# Mutations in a nanobody designed against a Streptomyces helix-turn-helix regulator

The modelled binding site on the target, a helix-turn-helix transcriptional regulator from Streptomyces, spanned a short helix rich in aromatic and aliphatic side chains, its flanking loops, and a neighbouring helical surface that mixed leucines with polar and charged residues. None of the nanobodies was made or assayed, so all structures and effects on binding are predictions.

Target sequence: MRAMPRSNNDKFPLFYVTDGPWPQVVLAPTAPLSAHCGLLLARDLDRTMRSRELSLRGLAEMAQVAHSTVARVLNGEVLPDIGTLTRLEDALDLQLWPGPAAVRAAAAGGTANPGRL

Starting nanobody: QVQLVESGGGLVQAGGSLRLSCAASGFTYSVLVSGWYRQAPGKQRELVAAISRDGRTVYGDSVKGRFTISRGNAKNTVYLQMNSLSVEDTAVYYCARATSSEDESGYLQVYLYWGQGTQVTVSS

Predicted starting complex, target first:
């Protein structure tokens, strides 16, 4: 019996961290594009929370998302599903998901660090 | 004080096997991921294998099918079983752990901890 690949592991950004404090980290060169998107999402969300003085619990309440779900996104443990992402974007009135183009643009515009915004 | 201690490294002939162990102590924060990374001279540190607190695993492409990461029953020890070793596996192997805590202002902090490393040398 052959083991099936687990697609959710590609969506676990923290697995690919090689250096630095999260979310200001360096990801492995082999990190999938989804991990880079997850890193940029976590950075942008963390920065937004700090600039608006929103705690983890405050954001979770405002977006009507479970506290643990928001925590896991911020920790780089998961990518949010579309419903969770939509609720967060609506609550913050902000586009959070960078998409592959933004990841590639960040890599092309500076050092060879695709995790930068 | 948090401490990660690797053991089980050494010299082995190509085709052989080794089992690395990582013992963790002093952790009071929520553990997110435990893993093994390696660095050969002149190369960047690379992911070898990692296991999440939910038991999900990931492997580097060059070791998939040959290496297996696992945890002990008490979850303070992480193992790396390395089979079919080749010269390209020669490196210092580091145990690593990511943890999370929430500060007084309600923001999450994630920290990476690294062991001192154990040398694995594969002779041809």

Residues are numbered sequentially along each chain, not by an antibody scheme. In the starting model, CDR1, CDR2 and several framework residues gathered around target Leu14 to Thr18, while CDR3 reached across to target Leu56, Ala71, Leu74 and Asn75. Each variant was built on the best design so far, the incumbent, and compared with it.

1. S52Y replaced a CDR2 serine that lay against target Phe12 and Phe15. The mutation was predicted to weaken binding severely and was dropped. The variant could not be placed reliably on the target, possibly because a tyrosine ring was too bulky to fit beside the two phenylalanines.

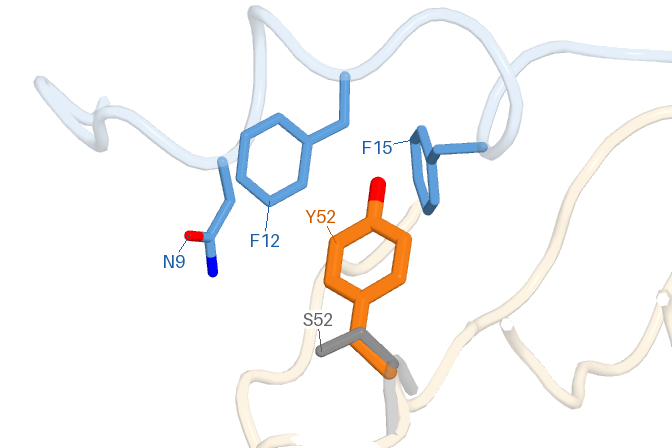
S52Y is shown with target Asn9, Phe12 and Phe15, with the old side chain in gray, the new one in orange and target residues in blue. In every panel, a dashed line is a polar contact in that particular model; a bond that most other predictions lack is treated as absent in the text.

2. L108I altered a CDR3 leucine nestled among target Leu56, Ala71 and Leu74. It was predicted to be harmless but no improvement, and the starting design remained the incumbent. Isoleucine met the same three residues, and binder Glu102 gained a contact with target Leu56. This hydrophobic patch appeared to accept either isomer.

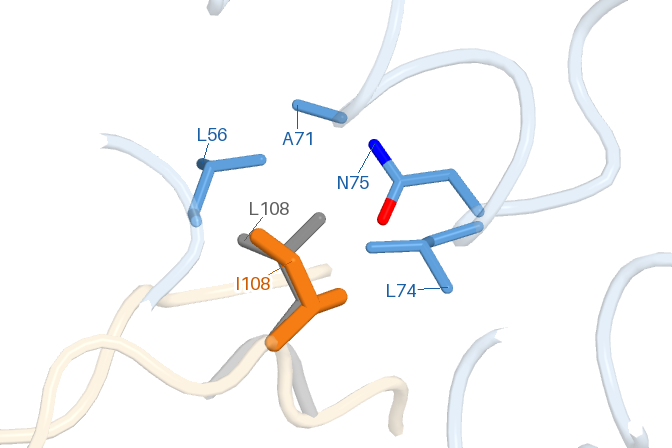
L108I is shown with target Leu56, Ala71, Leu74 and Asn75.

3. S100L/S105N changed two CDR3 serines: Ser100 had hydrogen-bonded to target Asn75, and Ser105 had only grazed target Ser55. By the model, the variant was far less likely to bind, and it was discarded. No dependable complex emerged. A leucine side chain cannot form a hydrogen bond, which suggests a cause, although the two mutations were not separated.

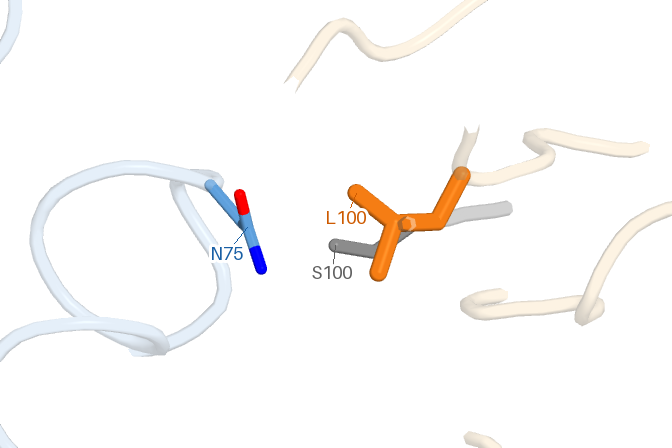
S100L is shown beside target Asn75.

4. S105R/Q109H changed two CDR3 residues at the rim of the interface, in marginal contact with target Ser55 and Arg50, respectively. The pair outperformed the starting design in silico and became the incumbent. Both new side chains stayed just as peripheral, while binder Val58 gained a contact with target Asn9. These contacts did not clearly explain the gain, and neither mutation could be credited alone.

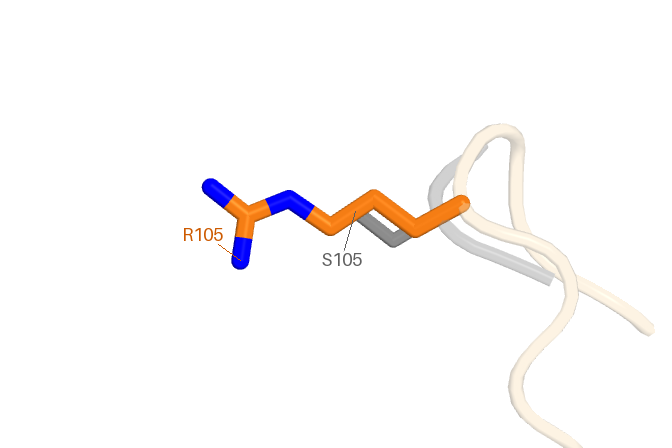
S105R is shown with no target residue near enough to be drawn.

5. R56A shortened a CDR2 arginine that rested on target Phe12. Predicted binding was essentially unchanged, and the arginine stayed. Alanine only brushed target Phe15; binder Ser52 lost its contact with target Phe12, while binder Asp54 formed a salt bridge with target Arg72. The new ion pair may have offset the lost packing.

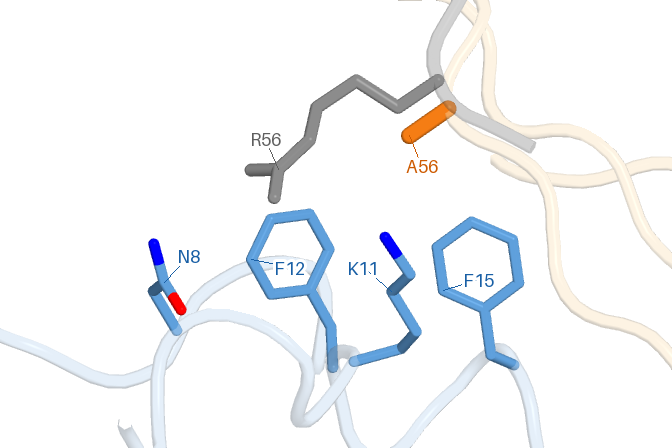
R56A is shown with target Asn8, Lys11, Phe12 and Phe15.

6. G106K added a long, charged side chain to a CDR3 glycine whose backbone was hydrogen-bonded to that of target Leu56. The mutation was predicted to diminish binding and was not kept. Lysine made no lasting contact, binder Ser100 lost its bond to target Asn75, and binder Leu108 no longer reached target Leu56. Glycine's small size or backbone freedom probably helped this stretch of the loop to seat.

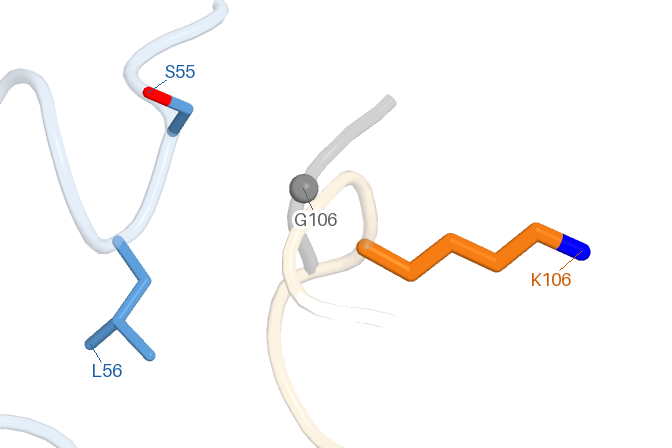
G106K is shown with target Ser55 and Leu56.

7. S52Y/S100T replaced both the CDR2 serine next to target Phe12 and Phe15 and the CDR3 serine bonded to target Asn75. The variant underperformed in silico, leaving the incumbent in place. Thr100 preserved the hydrogen bond and added packing against Asn75, but Tyr52 touched only Phe12. Binder Val58 and Trp114 parted from target Asn9 and Thr18, respectively, and binder Arg53 no longer sat near the like charge of target Arg72. Given variant 1, tyrosine was the likelier cause of the decline, though threonine's own effect was unknown.

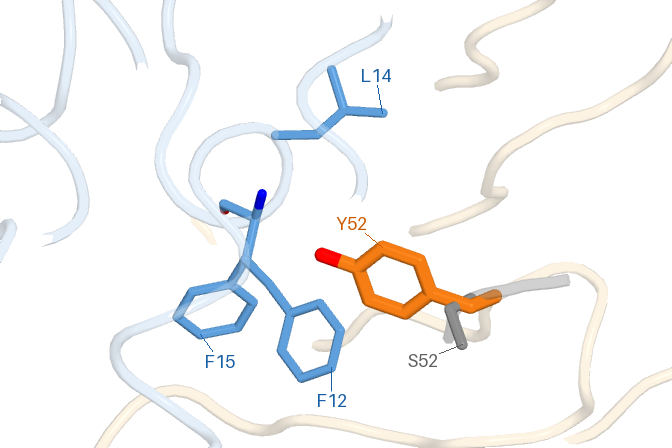
S52Y is shown with target Phe12, Leu14 and Phe15.

8. L112I moved the branch point of a CDR3 side chain that leaned on target Val17. This was predicted to strengthen binding, and the variant became the incumbent. Isoleucine retained the Val17 contact, while binder Ser52 lost touch with target Phe12. The contacts offered no clear explanation, but β-branched residues favor extended backbones and isoleucine may have steadied the end of the loop.

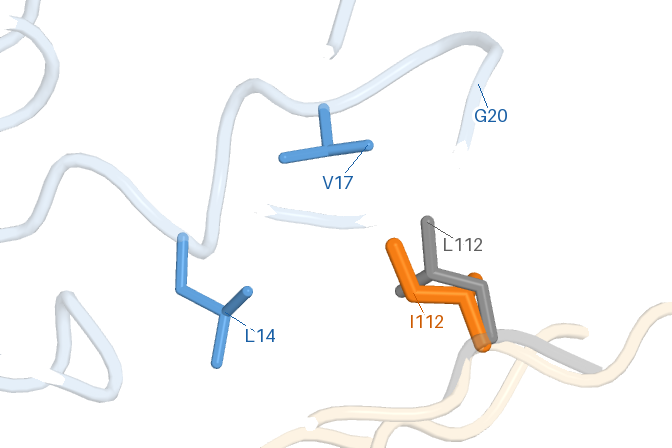
L112I is shown with target Leu14, Val17 and Gly20.

9. L108W/V110P changed two hydrophobic CDR3 residues: Leu108 had contacted target Leu56, Ala71 and Leu74, and Val110 had contacted target Trp22 and Asn75. The combination was predicted to be very harmful and was rejected. The model found no convincing bound arrangement. Tryptophan may have overfilled its site, or proline, which restricts the backbone and lacks an amide hydrogen, may have distorted the loop.

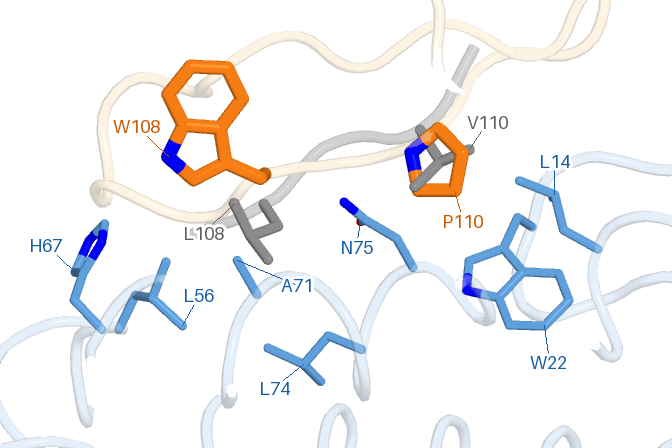
L108W/V110P is shown with target Leu14, Trp22, Leu56, His67, Ala71, Leu74 and Asn75.

10. S52N placed an amide at the CDR2 position where serine now contacted only target Phe15. A boost in binding was predicted, and the mutation was carried forward. Asparagine lay against the same ring, so no new partner accounted for the gain. A modestly larger polar side chain may have filled the space better without the bulk of tyrosine.

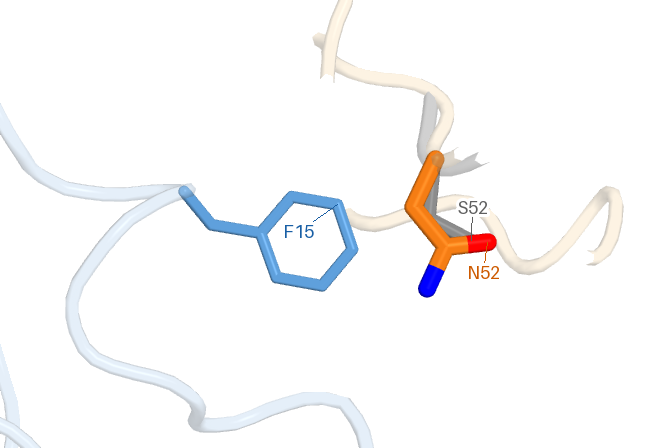
S52N is shown beside target Phe15.

11. N52V/T57I made two CDR2 positions more hydrophobic; Asn52 had contacted target Phe15, whereas Thr57 had no consistent partner. The model rated this variant less likely to bind, and it was set aside. Val52 still met Phe15, and Ile57 remained unengaged. Binder Leu47 gained target Phe15, and binder Val58 and Asp61 reached target Lys11, the latter through a salt bridge. However, binder Arg45 and Trp114 lost their packing against target Thr18, and the bridge from binder Asp54 to target Arg72 broke. The exchange suggested an unfavorable shift of the nanobody, attributable to neither mutation alone.

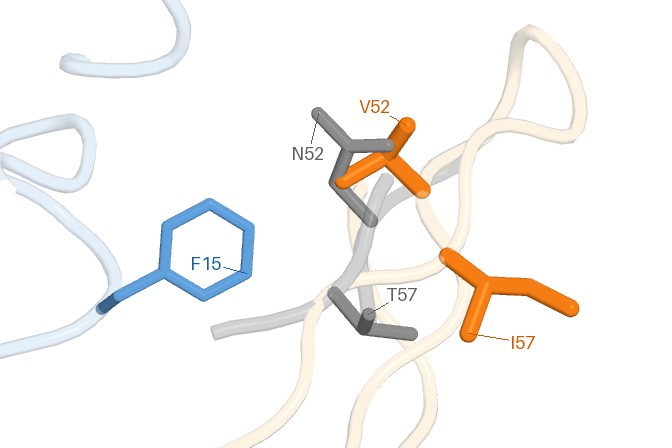
N52V/T57I is shown with target Phe15.

12. R56S/V58Y changed two CDR2 residues: Arg56 had skimmed target Asn9 and Phe15, and Val58 had pressed against Phe15. Binding was predicted to weaken, and the incumbent stood. Ser56 had no stable contact, while Tyr58 spread over target Lys11, Phe12 and Phe15, and binder Tyr37 regained a hydrogen bond to the backbone of target Val17. Binder Gln44, Arg45 and Asp54 lost interactions with target Pro29, Thr18 and Arg72, respectively. Those losses may have outweighed the broader aromatic contact.

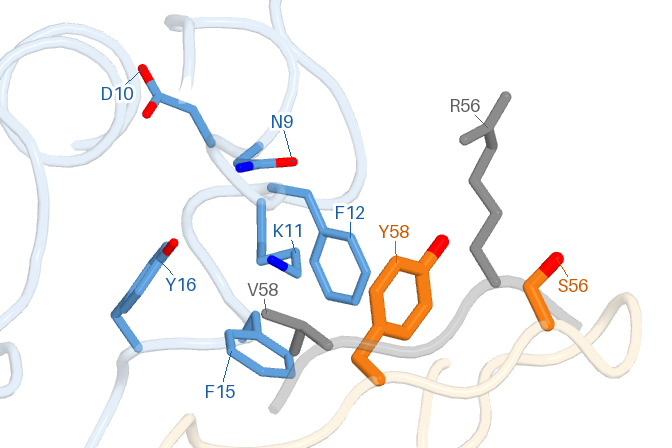
R56S/V58Y is shown with target Asn9, Asp10, Lys11, Phe12, Phe15 and Tyr16.

13. R53L/G106Q replaced a CDR2 arginine, salt-bridged to target Glu77 though close to target Arg72, and the CDR3 glycine bonded to the backbone of target Leu56. The variant underperformed by a wide margin in silico and was dropped. Neither new residue held a contact with the target. Losing polar anchors in two loops at once was a plausible cause, but the share due to R53L was not isolated.

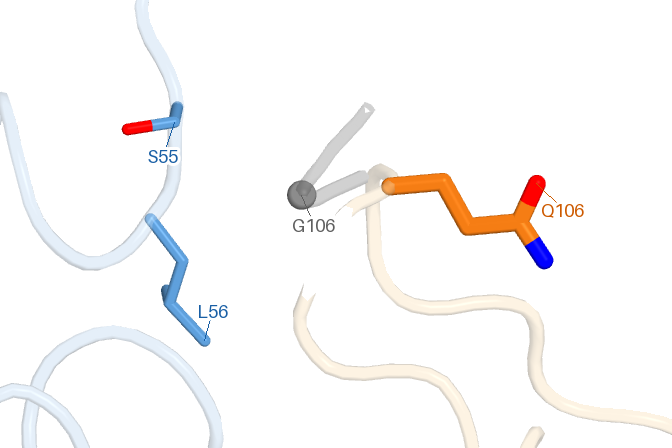
G106Q is shown with target Ser55 and Leu56.

14. G106S put a small side chain on the same glycine, the backbone partner of target Leu56. It was predicted to be harmful, so glycine was retained. Ser106 had no persistent contact, and although binder Tyr107 gained target Met49, binder Ser100 and Leu108 lost their links to target Asn75 and Leu56, as in variant 6. That serine and lysine caused the same losses suggested a need for glycine itself.

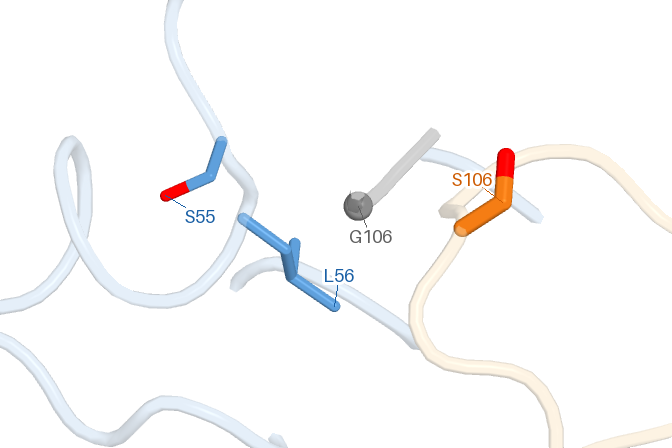
G106S is shown with target Ser55 and Leu56.

15. R56S, on its own, replaced the CDR2 arginine in light contact with target Asn9 and Phe15. The mutation was predicted to diminish binding and was not adopted. Serine still grazed Phe15, and binder Tyr37 recovered its bond to target Val17, but framework residues Gln44, Arg45 and Leu47 lost packing against target Pro29, Thr18 and Tyr16. Because alanine had been tolerated in an earlier incumbent, loss of arginine was not a sufficient explanation; serine itself or the changed background may have mattered.

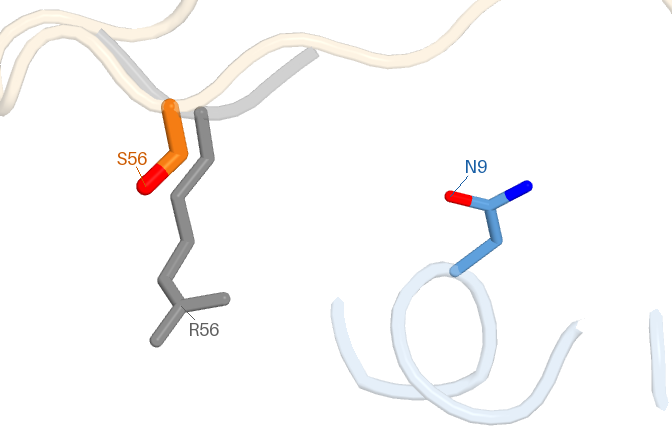
R56S is shown beside target Asn9.

The best design overall was variant 10, which carried S52N/S105R/Q109H/L112I. It far outperformed the starting nanobody in silico, and its interface was modelled with confidence.

Final nanobody: QVQLVESGGGLVQAGGSLRLSCAASGFTYSVLVSGWYRQAPGKQRELVAAINRDGRTVYGDSVKGRFTISRGNAKNTVYLQMNSLSVEDTAVYYCARATSSEDERGYLHVYIYWGQGTQVTVSS

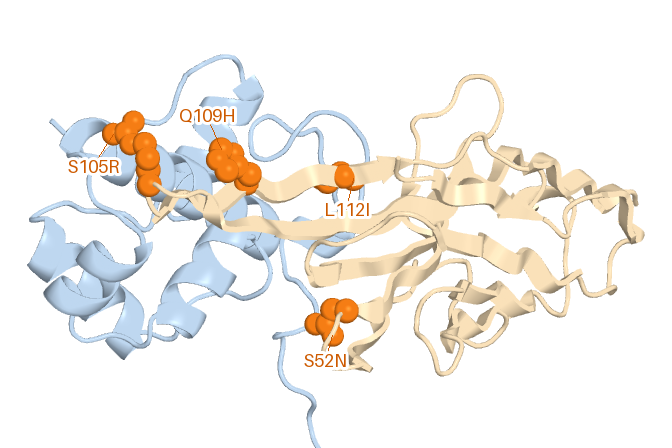
The final complex is shown with the target in pale blue, the binder in pale orange and the side chains that differ from the start as orange spheres.

Overall, the predictions favored a binder that covered target Leu14 to Val17 with compact hydrophobic side chains: Leu32, Val33, Leu47, Ala50, Val58, Ala98 and Ile112. Framework Tyr37 bonded to the backbone there, and Gln44, Arg45 and Trp114 extended the interface to target Pro29 and Thr18. Binder Arg53 and Asp54 supplied charges complementary to target Glu77 and Arg72. Most of these positions were never varied, so their roles rested on modelled contacts alone.

In CDR3, the predictions favored glycine at 106 for backbone pairing with target Leu56, a small hydrogen-bonding residue at 100 facing target Asn75, leucine or isoleucine at 108, valine at 110 and isoleucine over leucine at 112. They also favored Arg105 with His109 at the rim, and asparagine at CDR2 position 52 beside target Phe15. They disfavored tyrosine at 52, serine at 56 and every replacement tried for Gly106, as well as the paired changes that put leucine at 53 or 100, valine at 52, tyrosine at 58, or tryptophan and proline at 108 and 110.